The target is a Sel1 repeat family protein: MTAVMFAVLNWVFHRRWLTRYRWVHDRLMRGFRRLADRGDANAQELYGFLLLHKGTDSGARATGANYLAKVAGVSRPKAAWQMYQLYRDGLTPGFAASDEKAEHYLQLAARGGHPLAEQAMAEQVSQG

The starting antibody Fv, numbered sequentially along each chain, is: VH: QITLKESGPTLVKPTQTLTLTCTFSGFSLSIGNVEVSWIRQPPGKALEWLASINRNDNKYYNPSLKSRLTVTKDTSKNQVVLTMTNMDPVDTATYYCARAGIGVYQYWGQGTLVTVSS VL: DIQMTQSPSSLSTSVGDRVTITCRASQDIGDDLAWYQQKPGKAPKLLIYDADTLLSGVASRFSGSGSGTDFTFTISSLQPEDVATYFCQQYDKYPWTFGQGTKLEIK

The predicted pose of the binder on its target:
Amino acid sequence: MTAVMFAVLNWVFHRRWLTRYRWVHDRLMRGFRRLADRGDANAQELYGFLLLHKGTDSGARATGANYLAKVAGVSRPKAAWQMYQLYRDGLTPGFAASDEKAEHYLQLAARGGHPLAEQAMAEQVSQG
Amino acid sequence: QITLKESGPTLVKPTQTLTLTCTFSGFSLSIGNVEVSWIRQPPGKALEWLASINRNDNKYYNPSLKSRLTVTKDTSKNQVVLTMTNMDPVDTATYYCARAGIGVYQYWGQGTLVTVSS
Amino acid sequence: DIQMTQSPSSLSTSVGDRVTITCRASQDIGDDLAWYQQKPGKAPKLLIYDADTLLSGVASRFSGSGSGTDFTFTISSLQPEDVATYFCQQYDKYPWTFGQGTKLEIK
């Protein structure tokens, strides 16, 4: 059920002639949030990225980061890369800089084949 | 450091079966979420994706060529093997093996030109 | 299958000029588009993925933009070493497909 609901919402999301209307956009955001809160991993990833990148307040960006943290891993290397950046930079509330957590997510992203993560891991080995 | 290298015959006669081996290092198909793929390029033409294989032994084939293609792996030797049956002169191309993580190919072998002629 | 159509097929321009190459997908592929540079006799080199993300070590004069079906690759100021063929690739849905390429030359 949630997978079908995500597919429908995602289809509408990629239709710019629909999403330019505020009421469509608002319903999409509520739908993604509801699915993300129910544990749909695709919704958590998509809505997490939307909040993190579109958020104009720190609470929205922190909420987005929390969604991404739930799904980041080898199977979702883009989310893992984002979590690496968050813990590397320490600029997001609730995600203070941490070398340990940053290294953890870098390894997950690289194992998942993320191009920038693989480059960063290769650079670490050559300097060690 | 991640490297890939193609090996196999450079000249094949029509109707023969081509077998190419990709030998790689710096990663393993037994861990991670990556795939090794075969991609070819006829001289002066676009790249054409042929087949992919991942750690779970999931195999993906270009539908237009599926009946002629088989991809296998030997994780103990870090090798991926492509077999392509019933070769024809139009199959003359440079054959690459390449590694993808999110569908993009950051690491490529240098390629091997396979010429199909009598 | 998702068809990728590049434009132009070839381009000859001067050092320092701005270069623009477009790639159009036959259906919405979101941001799942990569740009490659290929010099004669060499394997393609990945420059950009996810439509606009540069790999580390790629010169900042290269950029990408777009989403959905229409994508643009830009070289802000052409350098002599940029002579190559450039390809787009979609990775939204198997089979992975490539554009036919744009051959870039300096006149």

Every structure and outcome here comes from a computational prediction, with nothing measured in a lab.

Does heavy-chain I102M with light-chain S56T make the antibody less effective at binding the target? No, it is predicted to be more effective, and both substitutions are kept. In CDR-H3, Ile102 rests against target Pro115, whereas the longer, flexible methionine also reaches Pro77, Lys78 and His114. In CDR-L2, Thr56 keeps serine's backbone hydrogen bond to target Gln119 and adds side-chain hydrogen bonding and packing. This mutant alone cannot separate their contributions.

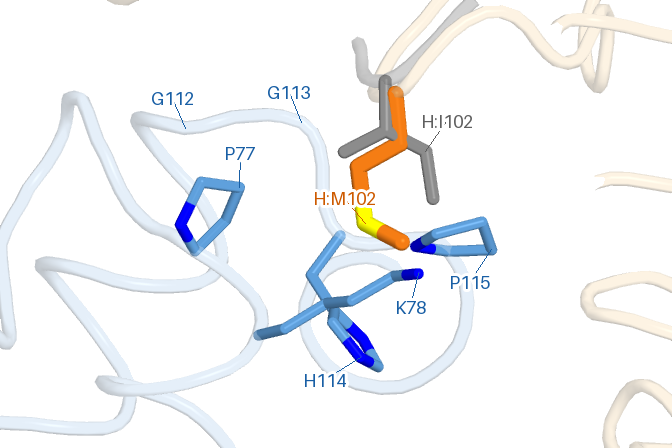
Heavy-chain I102M, old side chain gray and new one orange, with target Pro77, Lys78, His114 and Pro115 among the blue residues. The close-ups each come from a single predicted structure, whose polar contacts are dashed; the description keeps to bonds found in a majority of the models.

Does light-chain L54F/T56V enhance binding? No, predicted binding is essentially unaltered, so neither is kept. CDR-L2 position 54 only grazes target Leu116 as either leucine or phenylalanine. Val56 gives up threonine's side-chain contacts with target Gln119 but retains the backbone hydrogen bond, suggesting that the hydroxyl is dispensable.

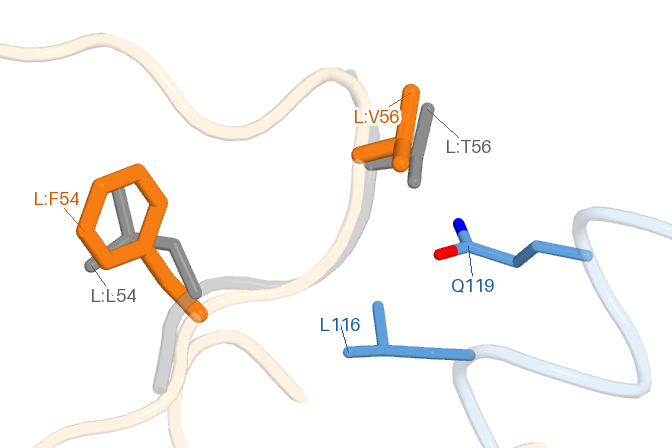
Light-chain L54F/T56V beside target Leu116 and Gln119.

Is it true that heavy-chain M102W would outperform the best design so far? No, it is predicted to underperform badly. Met102 nestles among target Pro77, Lys78, His114 and Pro115, but with tryptophan the antibody cannot be placed reliably. The rigid double ring may be too large for this space.

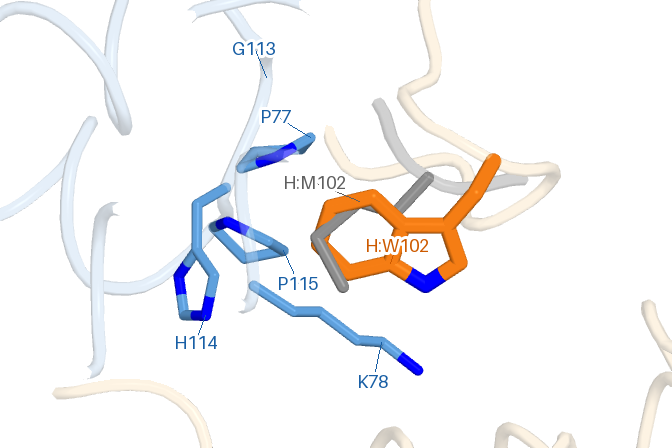
Heavy-chain M102W with target Pro77, Lys78, His114 and Pro115.

Is heavy-chain Q106W harmful or helpful? Harmful, according to the prediction. Gln106 in CDR-H3 lies against target Pro115, while tryptophan meets Gln119 instead. Its bulk may fit poorly in these surroundings, and glutamine stays.

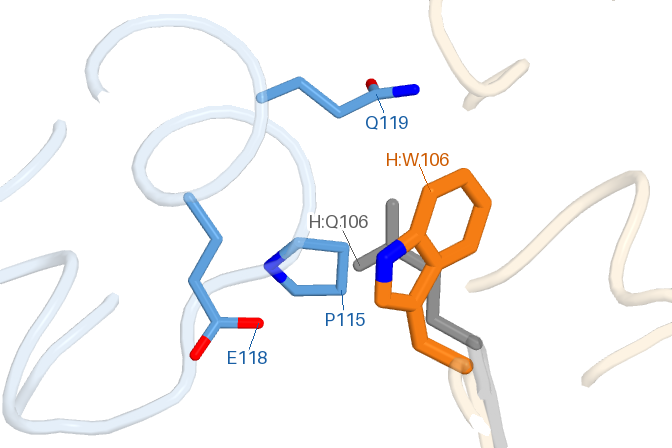
Heavy-chain Q106W with target Pro115, Glu118 and Gln119.

Does light-chain L55P render the antibody less effective at binding? Yes, it is predicted to be far less effective. Leu55 in CDR-L2 leans on target Gln119, and the mutant yields no dependable model of the complex. Proline removes leucine's reach and restricts the backbone, so it may distort the loop.

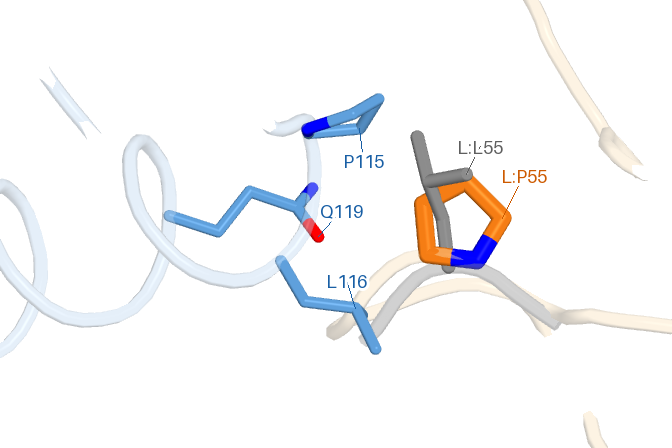
Light-chain L55P near target Pro115, Leu116 and Gln119.

Does heavy-chain Y107K improve binding? No, computed binding is about the same, and tyrosine stays. Tyr107 in CDR-H3 only brushes target Glu118, and lysine finds no stable partner despite its complementary charge. Elsewhere, light-chain Asp32 loses its salt bridge to target Lys78 at no evident cost.

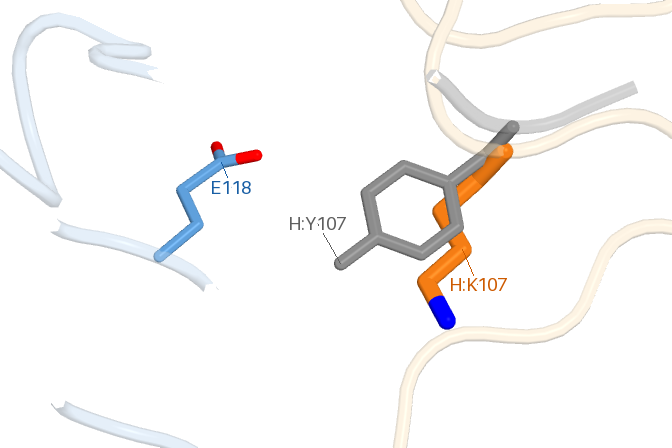
Heavy-chain Y107K with target Glu118.

Would light-chain T53G beat the best design so far? No, the two are predicted to tie, and threonine is retained. Thr53 in CDR-L2 has only a glancing contact with target Leu116, and glycine makes no lasting one, so this side chain seems to contribute little.

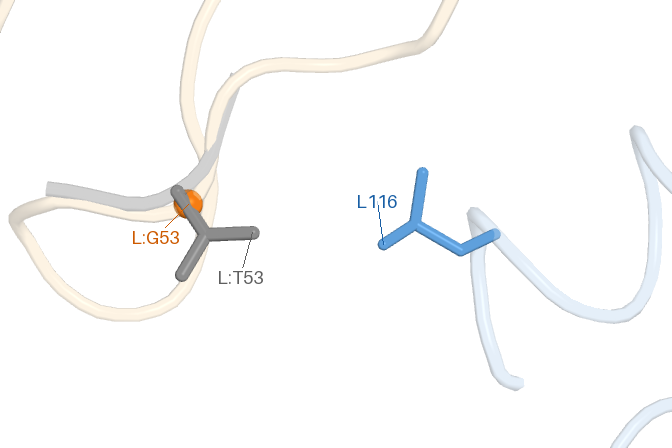
Light-chain T53G near target Leu116.

Does heavy-chain G101L hurt or help? It is predicted to hurt greatly. Gly101 in CDR-H3 sits just within reach of target Gly113, and with leucine no trustworthy bound arrangement emerges. There may be no room for the side chain, or the loop may need a backbone shape that glycine adopts more easily.

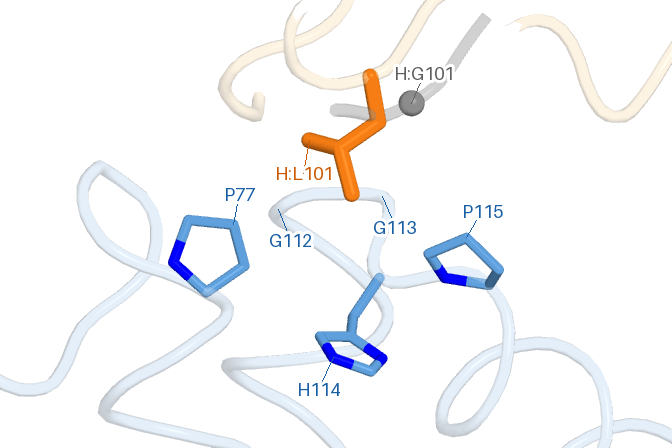
Heavy-chain G101L with target Pro77 and Gly112 through Pro115.

Does light-chain Y49I weaken binding? No, it is predicted to strengthen it, and it is carried forward. The framework tyrosine lies across target His114, Pro115 and Leu116, while isoleucine keeps only Pro115. However, heavy-chain Val104 now meets that proline too, and light-chain Asp31 gains a salt bridge to target Lys78. The smaller side chain may let neighboring loops settle closer.

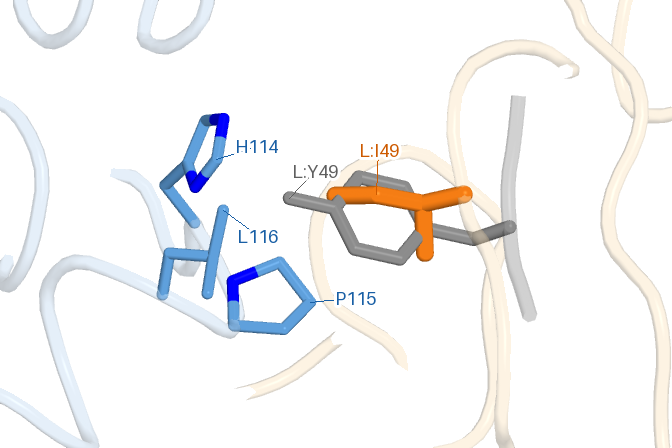
Light-chain Y49I with target His114, Pro115 and Leu116.

Does light-chain D50E enhance binding? No, modelled binding hardly changes, so aspartate remains. Both acids at this CDR-L2 position form a salt bridge with target Lys78. The longer glutamate also lies along the lysine, and heavy-chain Asn33 gains contact with target Val74, but these additions bring no apparent benefit.

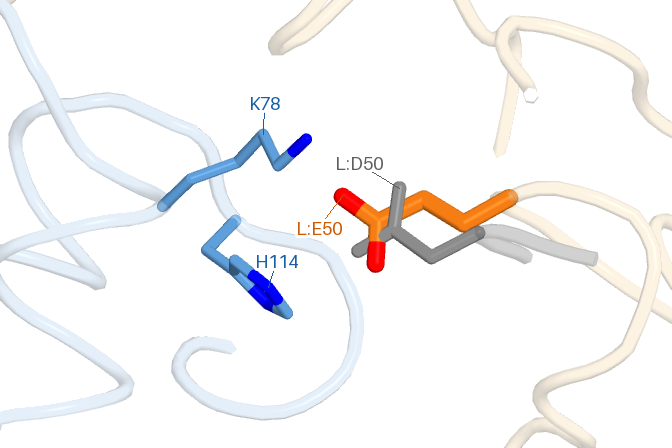
Light-chain D50E beside target Lys78 and His114.

Is it true that heavy-chain Q106F would surpass the best design so far? No, a tie is predicted, and glutamine stays. Like tryptophan, phenylalanine trades target Pro115 for Gln119, so that trade cannot explain their different outcomes. Its smaller ring may fit more easily, although light-chain position 49 has also changed in between.

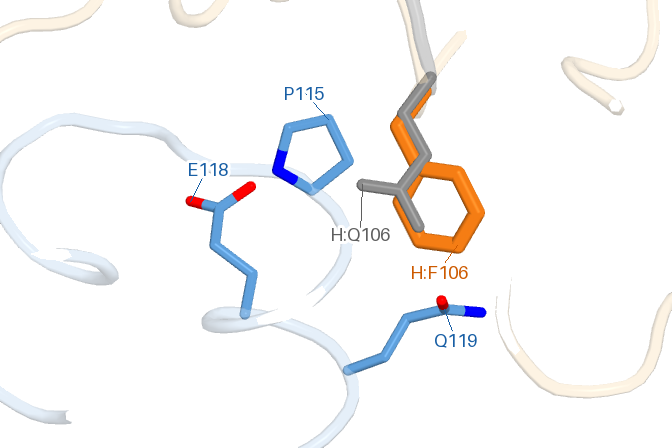
Heavy-chain Q106F with target Pro115, Glu118 and Gln119.

Is heavy-chain G32Y harmful or helpful? Helpful, by the prediction, and it joins the best design so far. Gly32 in CDR-H1 scarcely reaches target Arg111, whereas tyrosine rests against both Ala110 and Arg111. Neighboring heavy-chain Asn33 also gains contact with target Val74. The broad ring plausibly covers surface that glycine leaves bare.

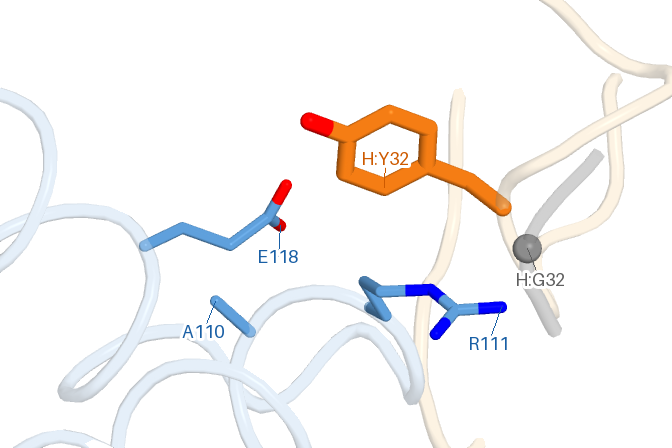
Heavy-chain G32Y with target Ala110, Arg111 and Glu118.

Does light-chain T56S make the antibody less effective? No, it is expected to bind about equally well, and threonine is kept. Serine loses the side-chain hydrogen bond to target Gln119 but preserves the backbone bond and packing. This reversal suggests that the first mutant owes its gain mainly to heavy-chain Met102.

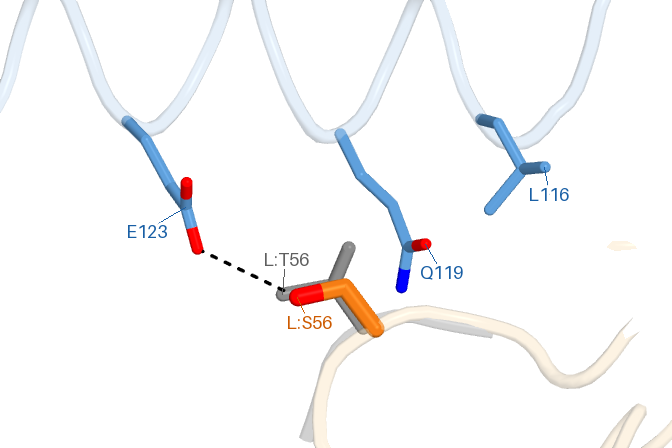
Light-chain T56S near target Leu116, Gln119 and Glu123.

Does light-chain D50L strengthen binding? No, predicted binding is much the same, and aspartate stays. Leucine replaces the salt bridge to target Lys78 with nonpolar contact, and light-chain Asp32 loses its bridge too. Packing along the lysine's hydrocarbon stem may compensate, or the bridge from light-chain Asp31 may suffice.

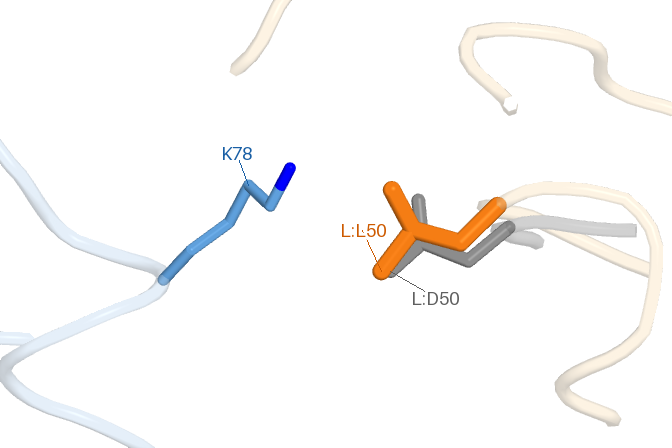
Light-chain D50L beside target Lys78.

Would heavy-chain Y32L with light-chain I49Y outperform the best design so far? No, the pair is predicted to underperform. Leu32 holds on to target Arg111 but loses Ala110. Tyr49 adds target Leu116 to its Pro115 contact, while light-chain Asp31 loses its bridge to target Lys78. Both substitutions replace residues that brought earlier gains, so either or both could be responsible.

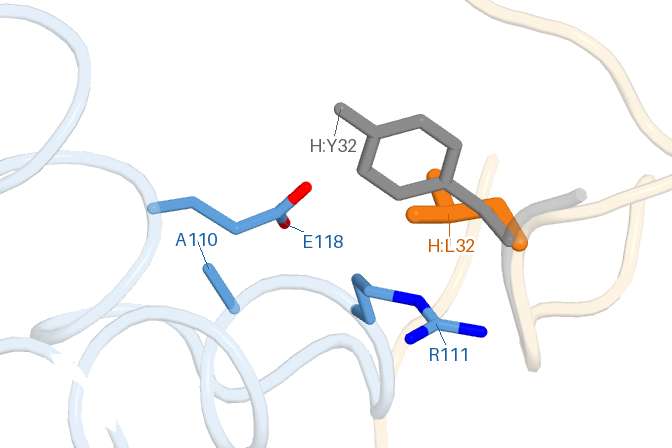
Heavy-chain Y32L with target Ala110, Arg111 and Glu118.

Is heavy-chain M102Y a hindrance or a help? Neither, as modelled, so methionine remains. Tyrosine reaches the same target residues, Pro77, Lys78, His114 and Pro115, although light-chain Asp32 and Asp50 lose their bridges to that lysine. A single ring thus seems to fit where tryptophan, tried in an earlier design, fares badly.

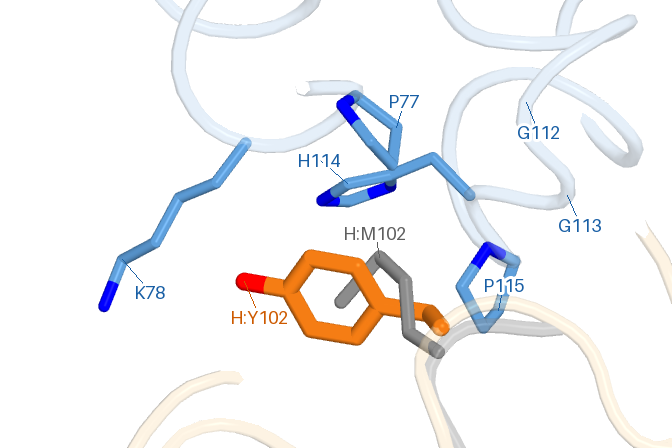
Heavy-chain M102Y with target Pro77, Lys78, His114 and Pro115.

Does heavy-chain Y32M with light-chain D28N reduce binding? No, the mutant is predicted to be about equally effective, and neither substitution is adopted. Met32 keeps target Arg111 but loses Ala110, while Asn28 in CDR-L1 settles against target His14, which aspartate only skims. The changes may offset each other, or both may matter little.

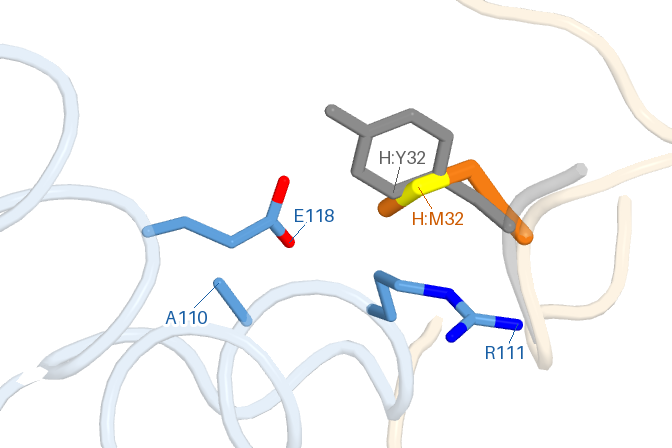
Heavy-chain Y32M with target Ala110, Arg111 and Glu118.

The best design overall carries heavy-chain G32Y/I102M and light-chain Y49I/S56T. It is predicted to bind far better than the starting antibody, with moderate confidence in the modelled interface.

Its sequence is: VH: QITLKESGPTLVKPTQTLTLTCTFSGFSLSIYNVEVSWIRQPPGKALEWLASINRNDNKYYNPSLKSRLTVTKDTSKNQVVLTMTNMDPVDTATYYCARAGMGVYQYWGQGTLVTVSS VL: DIQMTQSPSSLSTSVGDRVTITCRASQDIGDDLAWYQQKPGKAPKLLIIDADTLLTGVASRFSGSGSGTDFTFTISSLQPEDVATYFCQQYDKYPWTFGQGTKLEIK

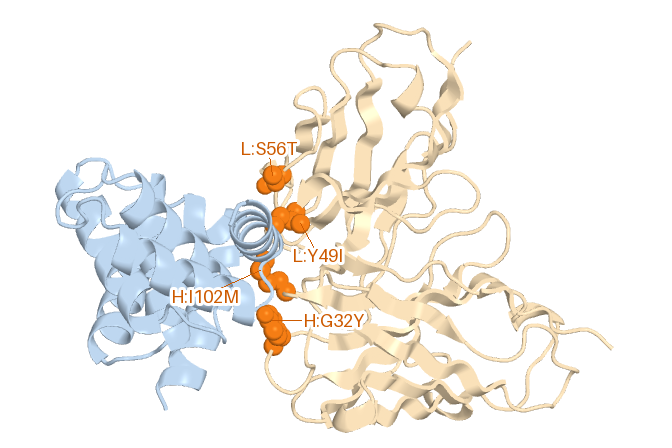
The final complex, target pale blue and antibody pale orange, with the side chains of heavy-chain G32Y/I102M and light-chain Y49I/S56T as orange spheres.

What, then, does this target want from a binder? The predictions favor a largely nonpolar enclosure around target Pro115, built from heavy-chain Met102, Val104 and Gln106 and light-chain Leu46, Ile49 and Leu55. Heavy-chain position 102 does best with enough reach to meet target Pro77, Lys78 and His114 as well, which methionine or tyrosine provides. Light-chain position 49 favors compact isoleucine over tyrosine, while heavy-chain position 32 favors tyrosine over glycine against target Ala110 and Arg111.

Around this core, the favored design sets light-chain Asp31, Asp32 and Asp50 against target Lys78, though not all those salt bridges appear necessary. Heavy-chain Arg99 pairs with target Glu118, and heavy-chain Asn33 hydrogen bonds to the target backbone at Val74 and Arg111, but no mutant tests either position. Light-chain position 56 holds target Gln119 through its backbone and appears to accept serine, threonine or valine.

The predictions argue against tryptophan at heavy-chain positions 102 and 106, a bulky replacement such as leucine for heavy-chain Gly101, and proline at light-chain position 55.